An antibody Fv against a PepSY domain-containing protein

The target was a PepSY domain-containing protein from Cohaesibacter, possibly a single domain of it. The site lay mainly on its β-strands, bordered by helices and loops. All structures and outcomes here came from computational prediction of the complex and its interface, not from measurement.

Target sequence: MKLRTNIYALCALVFLMDFFAYQTNSALAADCLSSQETRQAIEAGKAKHLSAIKAAAGKVVRGDVINVKLCQGEAGLVYQLVTLSRQGAVSRLSLDARSGKLLSKGGR

Starting Fv: VH: QVQLVQSGAEVKKPGASVKVSCKASGYNLDSYSMHWVRQAPGQGLEWMGYILSGFDTRKYNEKFKGKATMTSDTSASTAYMELSSLRSDDTAVYYCARNRWYSGLQLMYWGQGTTVTVSS VL: DIVMTQSPSTLSASVGDRVTITCKASQSISNLLAWYQQKPGKAPKLLISDASTLQSGVPSRFSGSGSGTEFTLTISSLQPDDFATYFCQQYLSLPLTFGQGTKLEIK

This is the structural model for those sequences.
Amino acid sequence: MKLRTNIYALCALVFLMDFFAYQTNSALAADCLSSQETRQAIEAGKAKHLSAIKAAAGKVVRGDVINVKLCQGEAGLVYQLVTLSRQGAVSRLSLDARSGKLLSKGGR
Amino acid sequence: QVQLVQSGAEVKKPGASVKVSCKASGYNLDSYSMHWVRQAPGQGLEWMGYILSGFDTRKYNEKFKGKATMTSDTSASTAYMELSSLRSDDTAVYYCARNRWYSGLQLMYWGQGTTVTVSS
Amino acid sequence: DIVMTQSPSTLSASVGDRVTITCKASQSISNLLAWYQQKPGKAPKLLISDASTLQSGVPSRFSGSGSGTEFTLTISSLQPDDFATYFCQQYLSLPLTFGQGTKLEIK
Repeated sequence: MKLRTNIYALCALVFLMDFFAYQTNSALAADCLSSQETRQAIEAGKAKHLSAIKAAAGKVVRGDVINVKLCQGEAGLVYQLVTLSRQGAVSRLSLDARSGKLLSKGGR
Repeated sequence: QVQLVQSGAEVKKPGASVKVSCKASGYNLDSYSMHWVRQAPGQGLEWMGYILSGFDTRKYNEKFKGKATMTSDTSASTAYMELSSLRSDDTAVYYCARNRWYSGLQLMYWGQGTTVTVSS
Repeated sequence: DIVMTQSPSTLSASVGDRVTITCKASQSISNLLAWYQQKPGKAPKLLISDASTLQSGVPSRFSGSGSGTEFTLTISSLQPDDFATYFCQQYLSLPLTFGQGTKLEIK
């Protein structure tokens, strides 16, 4: 009996109400790690070292990283980066913290 | 809650150096680039460069390469700018400023400024 | 470098006046322009981003418009607190560059 049935209905309802958009808008500073927490996550193997993430970002977009943070995503930790090209274009990158794979790319 | 507090005014002789500090609170210094901007008396604002402490990276305005050196101490949540071989035309107010996360290029938070006076 | 040119350099006005300050860029910067207010002895304060987006806590009498190479800051009804120097800033590319400033003085 049937908490599991109610769980599926609740998930479907939230999805119908643009749940993914709402959840991404709810990703606040409280979901992002401090410097100490970031170091601990790297030591624990839950996130790549920042040098590796800088290298991974450089394969996606040429330019300088001007902001970086480690945040909790839906499937684990995510590095969020802001990059600036030599022509002044700003890109926003999300990389899977463990693999360094590109999860999303936005820009201006 | 984001707050940038700079070191006090300095009076220097030509040829000396000065190191201005900018203590950050309310955020992780490693995550955002810290920008430095100068304002000579009665003049406009000049962008000097930025440092991103998390990646140990620096970008200088060409005008200030060799004059300014930007560093940080993450454990003290403090950014620094050192000016070397001071001349009278280095007399200015020096600001630290933090960008916004979303765009990365707007200067949203400013320190109170540090007046550096270089006089013979 | 992208050169930002403001006009006028000094503007005298009375409380209640509508004032307009112009900023021209040496090349198109799309809408990537900020306006700052600076009072004597104080740091600049960000007023407007993306040419027209008012920052939180900035009075609604401030507005910005323009794109490309020409931009304006307008104060619809000048208040005593508005006497300051105003700067525009482009953020399309490095180096970040500012206009030379417009000093808004009480008449």

Numbering is sequential along each chain. Binder residues carry VH or VL, and unprefixed residues belong to the target. The starting Fv centred on the strand from V65 to K69. In CDR-H1, VH S31 and VH S33 made main-chain hydrogen bonds with V68 and I66, while CDR-H2 reached toward L50 and K54, and CDR-H3 toward V82, L84 and R92.

The first mutant, VH L52→K, replaced a CDR-H2 leucine that lay against V65, I66, N67 and V68. Due to this mutation, the predicted interaction was severely undermined. No reliable pose emerged, but burying a charge against this largely nonpolar stretch was probably costly.

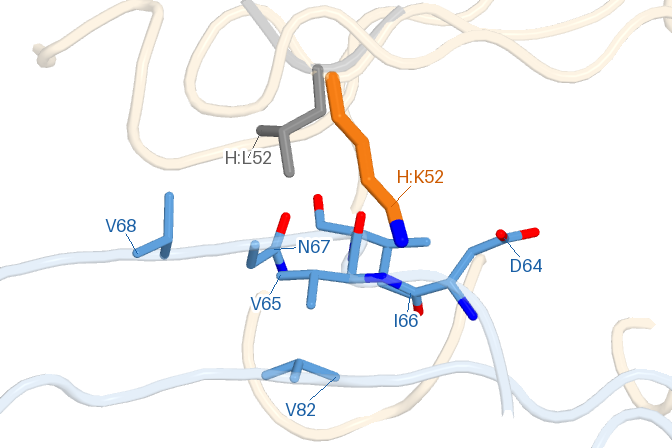
VH L52→K overlaid on the earlier pose near V65 to V68, with the old side chain gray, the new one orange and target residues blue. Each close-up shows one of several predicted models, with close polar atoms joined by dashes; the text counts only contacts that most of the models share.

VH G104→D added an acid in CDR-H3, where glycine had only grazed I66. This mutant's computed affinity, compared with that of the running best, was far lower. The Fv could not be placed with confidence; the loop may have needed glycine's small size or backbone freedom.

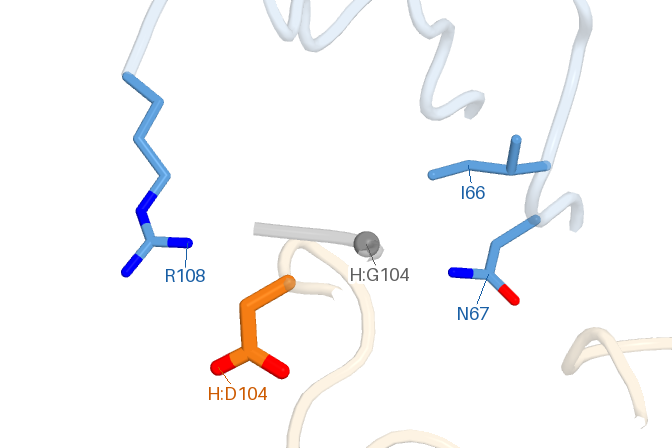
VH G104→D with I66, N67 and R108.

In CDR-L1, VL L32→D changed a leucine resting against R108. With aspartate there, the binder was expected to bind less avidly. An acid beside arginine might have formed a salt bridge, but the pose was too uncertain to show one or to explain the loss.

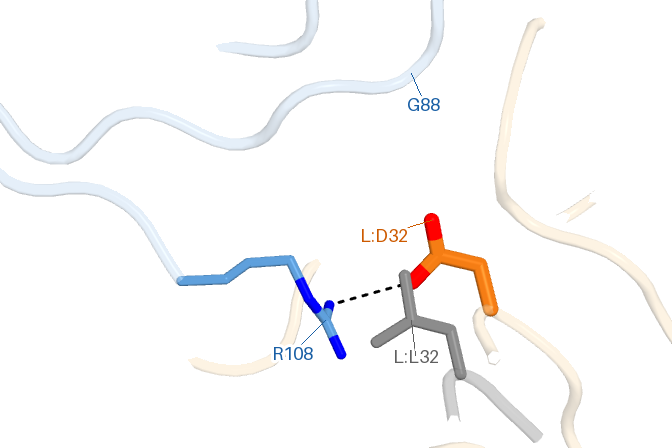
VL L32→D beside G88 and R108.

VH W101→Y and VH L105→W came together in CDR-H3. The tryptophan had covered N67, V68, K69, Q80 and V82, and the leucine I66 and L84. According to the prediction, the pair made the binder much worse at holding the target. There was no dependable pose, and either lost ring surface or crowding near I66 could have been responsible.

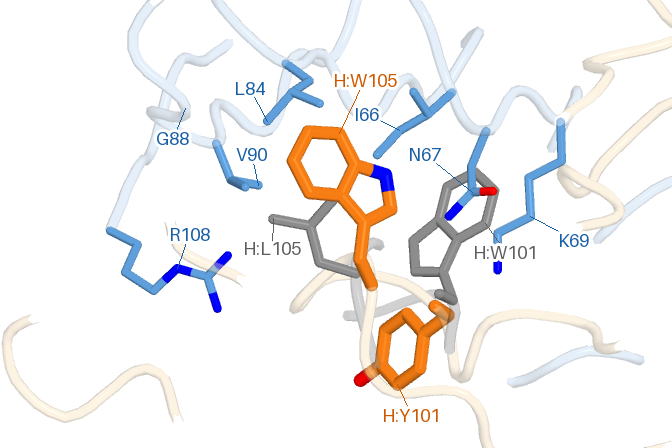
VH W101→Y and VH L105→W overlaid on the earlier pose, near I66, N67, K69 and L84.

VH Y50→N and VH F55→Y altered CDR-H2, where the tyrosine touched I66 and the phenylalanine sat among L50, K54, V65 and V68. In this mutant, the modelled interaction was greatly weakened, and the binding geometry was unresolved. Both mutations made hydrophobic contact points more polar, a plausible cost that I could not assign to either alone.

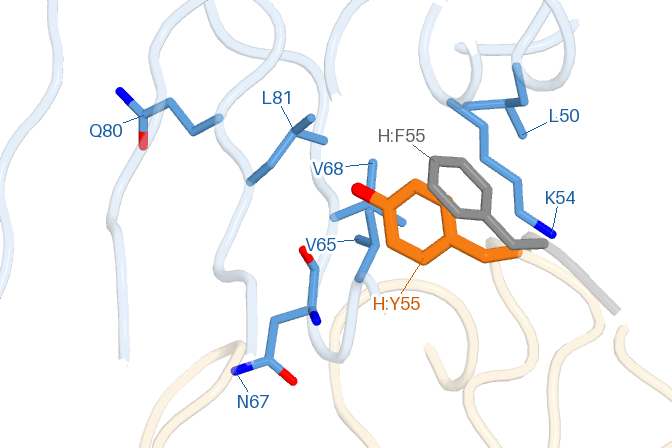
VH F55→Y overlaid on the earlier pose, near L50, K54, V65 and V68.

VH L52→W put an indole in place of the leucine lying along V65 to V68. Due to the mutation, the computed interaction was badly undermined, with no trustworthy pose. Taken with the lysine result, this suggested a position suited to a nonpolar side chain of moderate size.

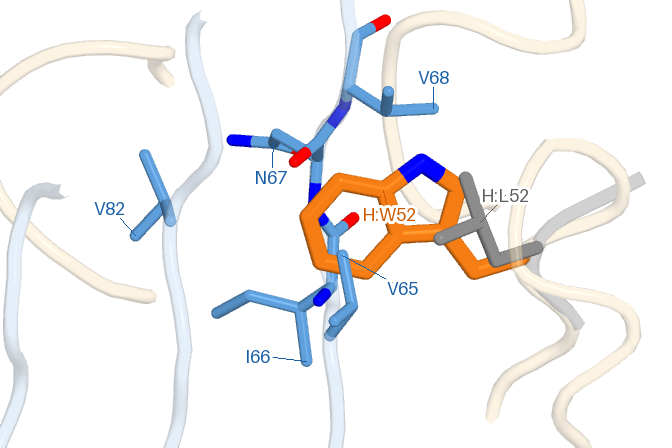
VH L52→W overlaid on the earlier pose, with V65 to V68 and V82.

VH S103→Y enlarged a CDR-H3 serine that scarcely reached R108. The mutant's predicted affinity was lower than that of the running best. Yet the tyrosine leaned on R92 and R108 and hydrogen-bonded to R92, and VH Y50 gained a bond to the V65 backbone. These added contacts did not explain the decline.

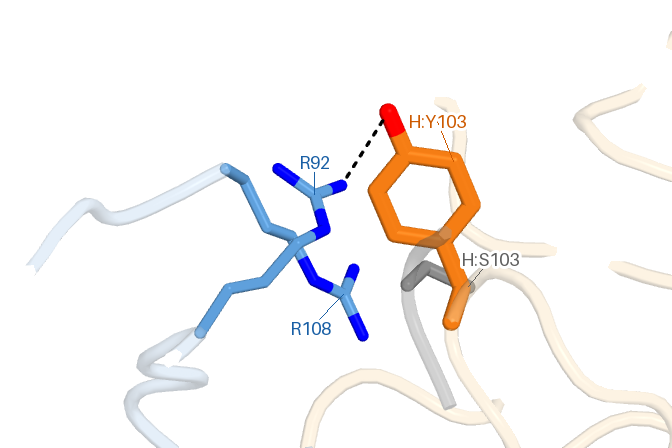
VH S103→Y with R92 and R108.

VH S33→R was paired with VL Y91→F. The serine had nestled against I66 and hydrogen-bonded with I66 and N67, while the CDR-L3 tyrosine contacted R108. With both mutations, the binder was expected to bind far less avidly. No pose was convincing. Arginine may have been too bulky where the backbones met, though its effect was not isolated.

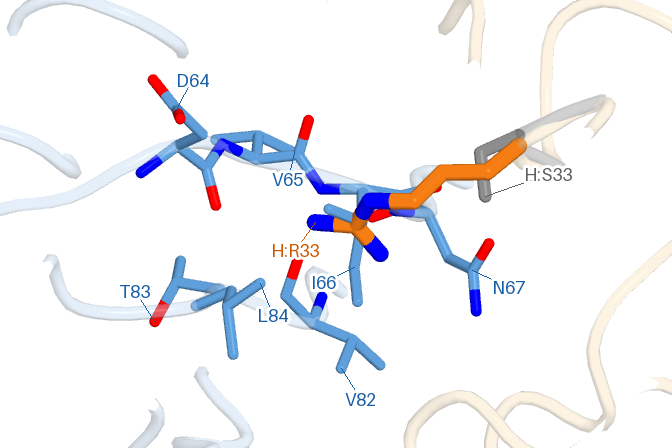
VH S33→R overlaid on the earlier pose, near I66, N67, V82 and L84.

VH Y102→D replaced a CDR-H3 tyrosine that lay against R92 and hydrogen-bonded to it through the main chain. According to the prediction, this made the binder better at holding the target, and the mutant succeeded the starting Fv as the running best. The aspartate touched V82 and formed a salt bridge with R92, the likeliest source of the gain. Elsewhere, VH N28 bonded to the L33 backbone and VL L92 to that of G88, while some packing against S35, L84 and R108 fell away.

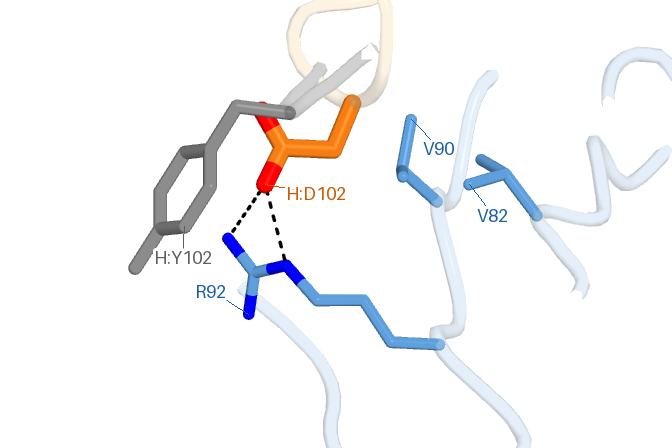
VH Y102→D with V82, V90 and R92.

On that background, VH W101→F shrank the ring spanning N67 to K69, Q80 and V82. In this mutant, the predicted interaction was weakened. Phenylalanine reached the same residues but lacked the main-chain bond to N67, and VH D102 exchanged its R92 salt bridge for a backbone hydrogen bond. The larger indole may have helped position its neighbour as well as covering more surface.

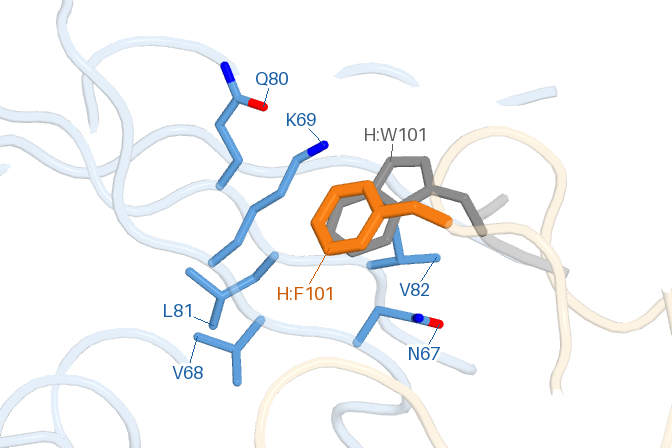
VH W101→F against N67, V68, K69, Q80 and V82.

VH Y32→N removed a CDR-H1 ring that rested on N67. Due to this mutation, the modelled interaction was strongly undermined. Asparagine still touched N67, but VH N99 lost its hydrogen bond to that residue, and VH N28 let go of L33 and S34. New bonds from CDR-H2 to V65 and K54 evidently did not compensate. The ring probably braced the surrounding loops.

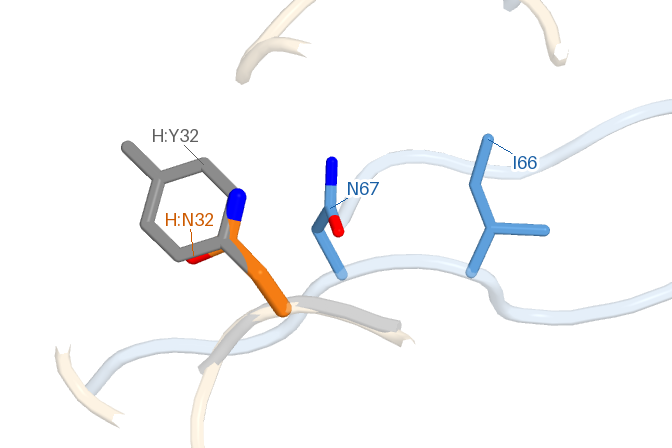
VH Y32→N beside I66 and N67.

VH G54→M gave a side chain to a CDR-H2 position in only faint contact with L50 and V68. Its computed affinity was higher than that of the running best, and the methionine was carried forward. It settled against both residues, apparently filling a hydrophobic gap between helix and strand, although VH L52 lost contact with N67 and VH D102 with V82.

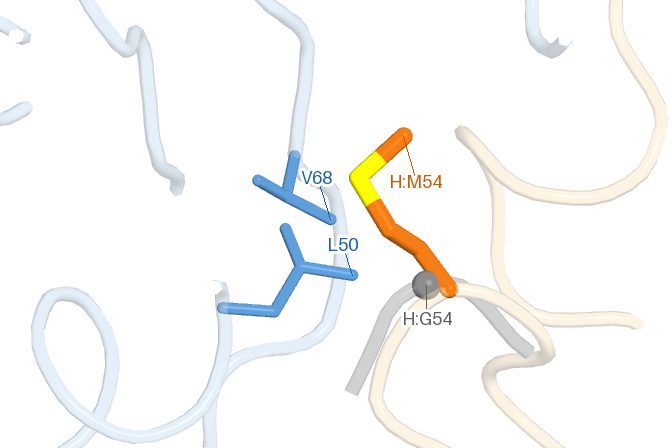
VH G54→M with L50 and V68.

Further along CDR-H2, VH T57→W replaced a threonine that just brushed K54. With tryptophan, the binder was predicted to bind much less avidly. The ring lay against K54, and other residues gained contacts with V65 and I66, but the bond from VH N99 to N67 disappeared. That loss, shared with VH Y32→N, hinted that the centre of the interface had been disturbed.

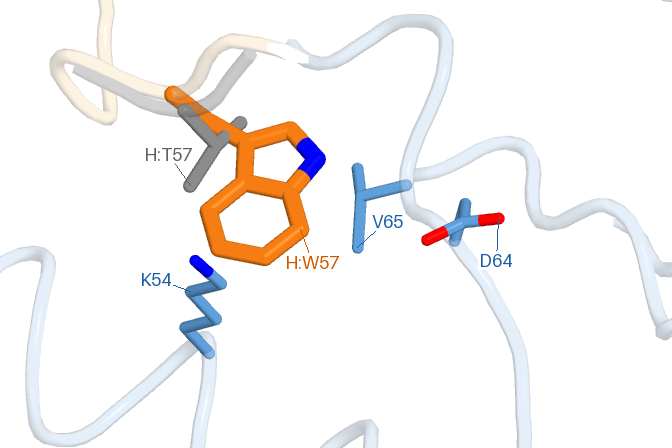
VH T57→W near K54, D64 and V65.

VH M54→V shortened the side chain lying on L50 and V68. According to the prediction, it made the binder far worse at holding the target. Valine kept both partners, and only the contact of VH Y50 with I66 was lost, which hardly explained so large a drop. Perhaps a β-branched residue strained a loop that accommodated glycine and methionine.

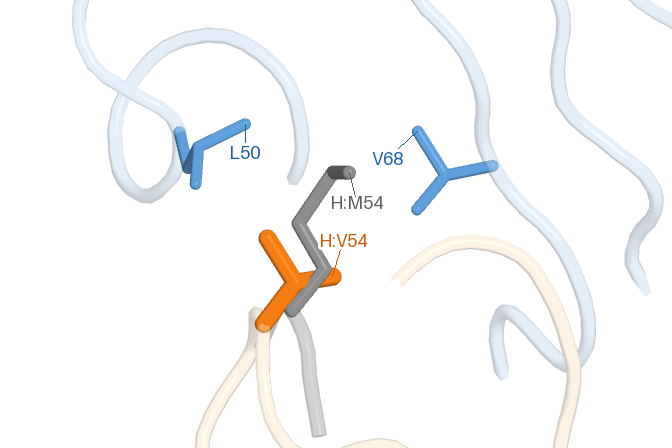
VH M54→V with L50 and V68.

VH S33→T came with VL L92→R. The serine had hydrogen-bonded with I66 and N67, and the CDR-L3 leucine had touched Q87 and paired its backbone with G88. In this mutant, the predicted interaction was strengthened, and both mutations joined the running best. Threonine kept the main-chain pairing with I66 and added packing there, giving up serine's other bonds, while arginine preserved the leucine's contacts. N67 gained a bond to the backbone of VH S31 and lost those to VH R100 and VH W101. The extra methyl may have suited I66, but neither mutation was tested alone.

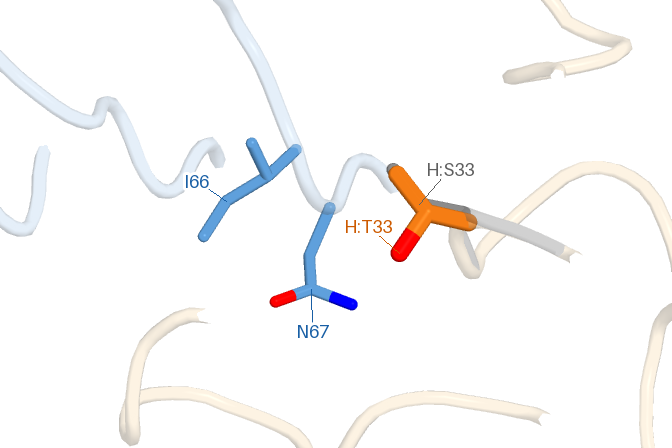
VH S33→T beside I66 and N67.

VH L52→F and VH F55→S moved an aromatic ring within CDR-H2. The leucine had contacted V65, I66 and V68, and the phenylalanine L50, K54, V65, V68 and L81. Due to the pair, the computed interaction was heavily undermined. VH F52 covered V65 to V68, but VH S55 retained only K54. Lost hydrophobic packing seemed a likely cause, though the bulk of VH F52 may also have mattered.

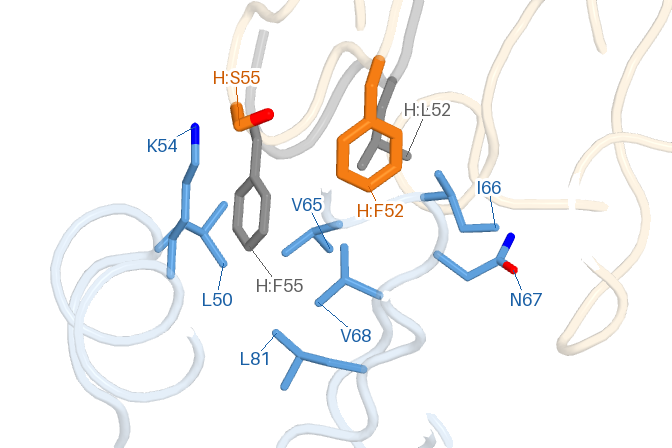
VH L52→F and VH F55→S with L50, K54, V65 to V68 and L81.

VH S31→T and VH D102→T changed the serine bonded to N67 and V68 and the aspartate paired with R92. This mutant's predicted affinity was lower than that of the running best. VH T31 kept its main-chain pairing with V68 and rested against V68 and K69, but lost the other hydrogen bonds. VH T102 touched R92 without a salt bridge. Either loss of polar contact could have accounted for the result.

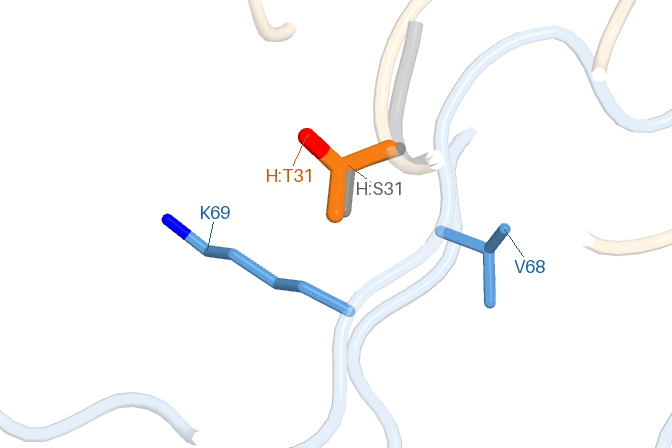
VH S31→T beside V68 and K69.

The best design overall carried VH S33→T, VH G54→M, VH Y102→D and VL L92→R. It was predicted to bind far better than the starting Fv, with a confidently modelled interface.

Final Fv: VH: QVQLVQSGAEVKKPGASVKVSCKASGYNLDSYTMHWVRQAPGQGLEWMGYILSMFDTRKYNEKFKGKATMTSDTSASTAYMELSSLRSDDTAVYYCARNRWDSGLQLMYWGQGTTVTVSS VL: DIVMTQSPSTLSASVGDRVTITCKASQSISNLLAWYQQKPGKAPKLLISDASTLQSGVPSRFSGSGSGTEFTLTISSLQPDDFATYFCQQYRSLPLTFGQGTKLEIK

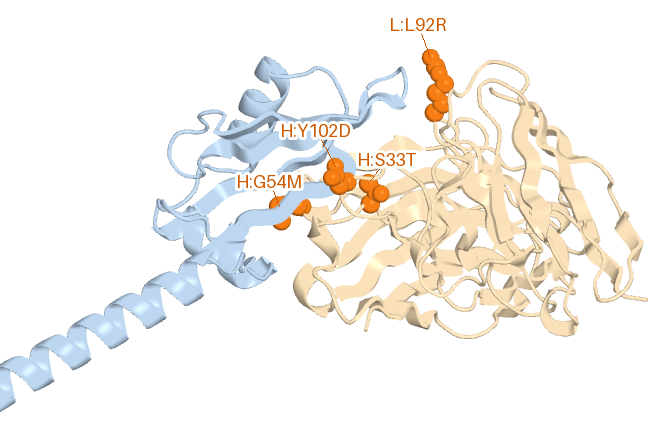
The final complex, with the target pale blue, the binder pale orange and side chains that differ from the start as orange spheres.

The predictions favored a binder that followed the strand from I66 to V68 closely, with small residues at VH 31 and VH 33 pairing backbone to backbone, a tyrosine at VH 32, and VH N99 bonded to N67. Around this they favored well-fitted hydrophobic side chains: leucine at VH 52, methionine at VH 54 and phenylalanine at VH 55 over the patch formed by L50, V65 and V68, and tryptophan at VH 101 reaching Q80 and V82. VH L105 covered I66 and L84, and the VL R92 backbone paired with G88. Complementary charges completed the final model, with VH D102 meeting R92, VH K59 meeting D64 and VL D50 meeting R108, though only the first pair was probed by mutation.

The predictions disfavored charge or great bulk at VH 52, valine at VH 54, smaller side chains at VH 32 and VH 101, and aspartate at VH 104 or VL 32. They also disfavored large aromatics at VH 57 and VH 103, where added contacts at the rim came with weaker predicted binding.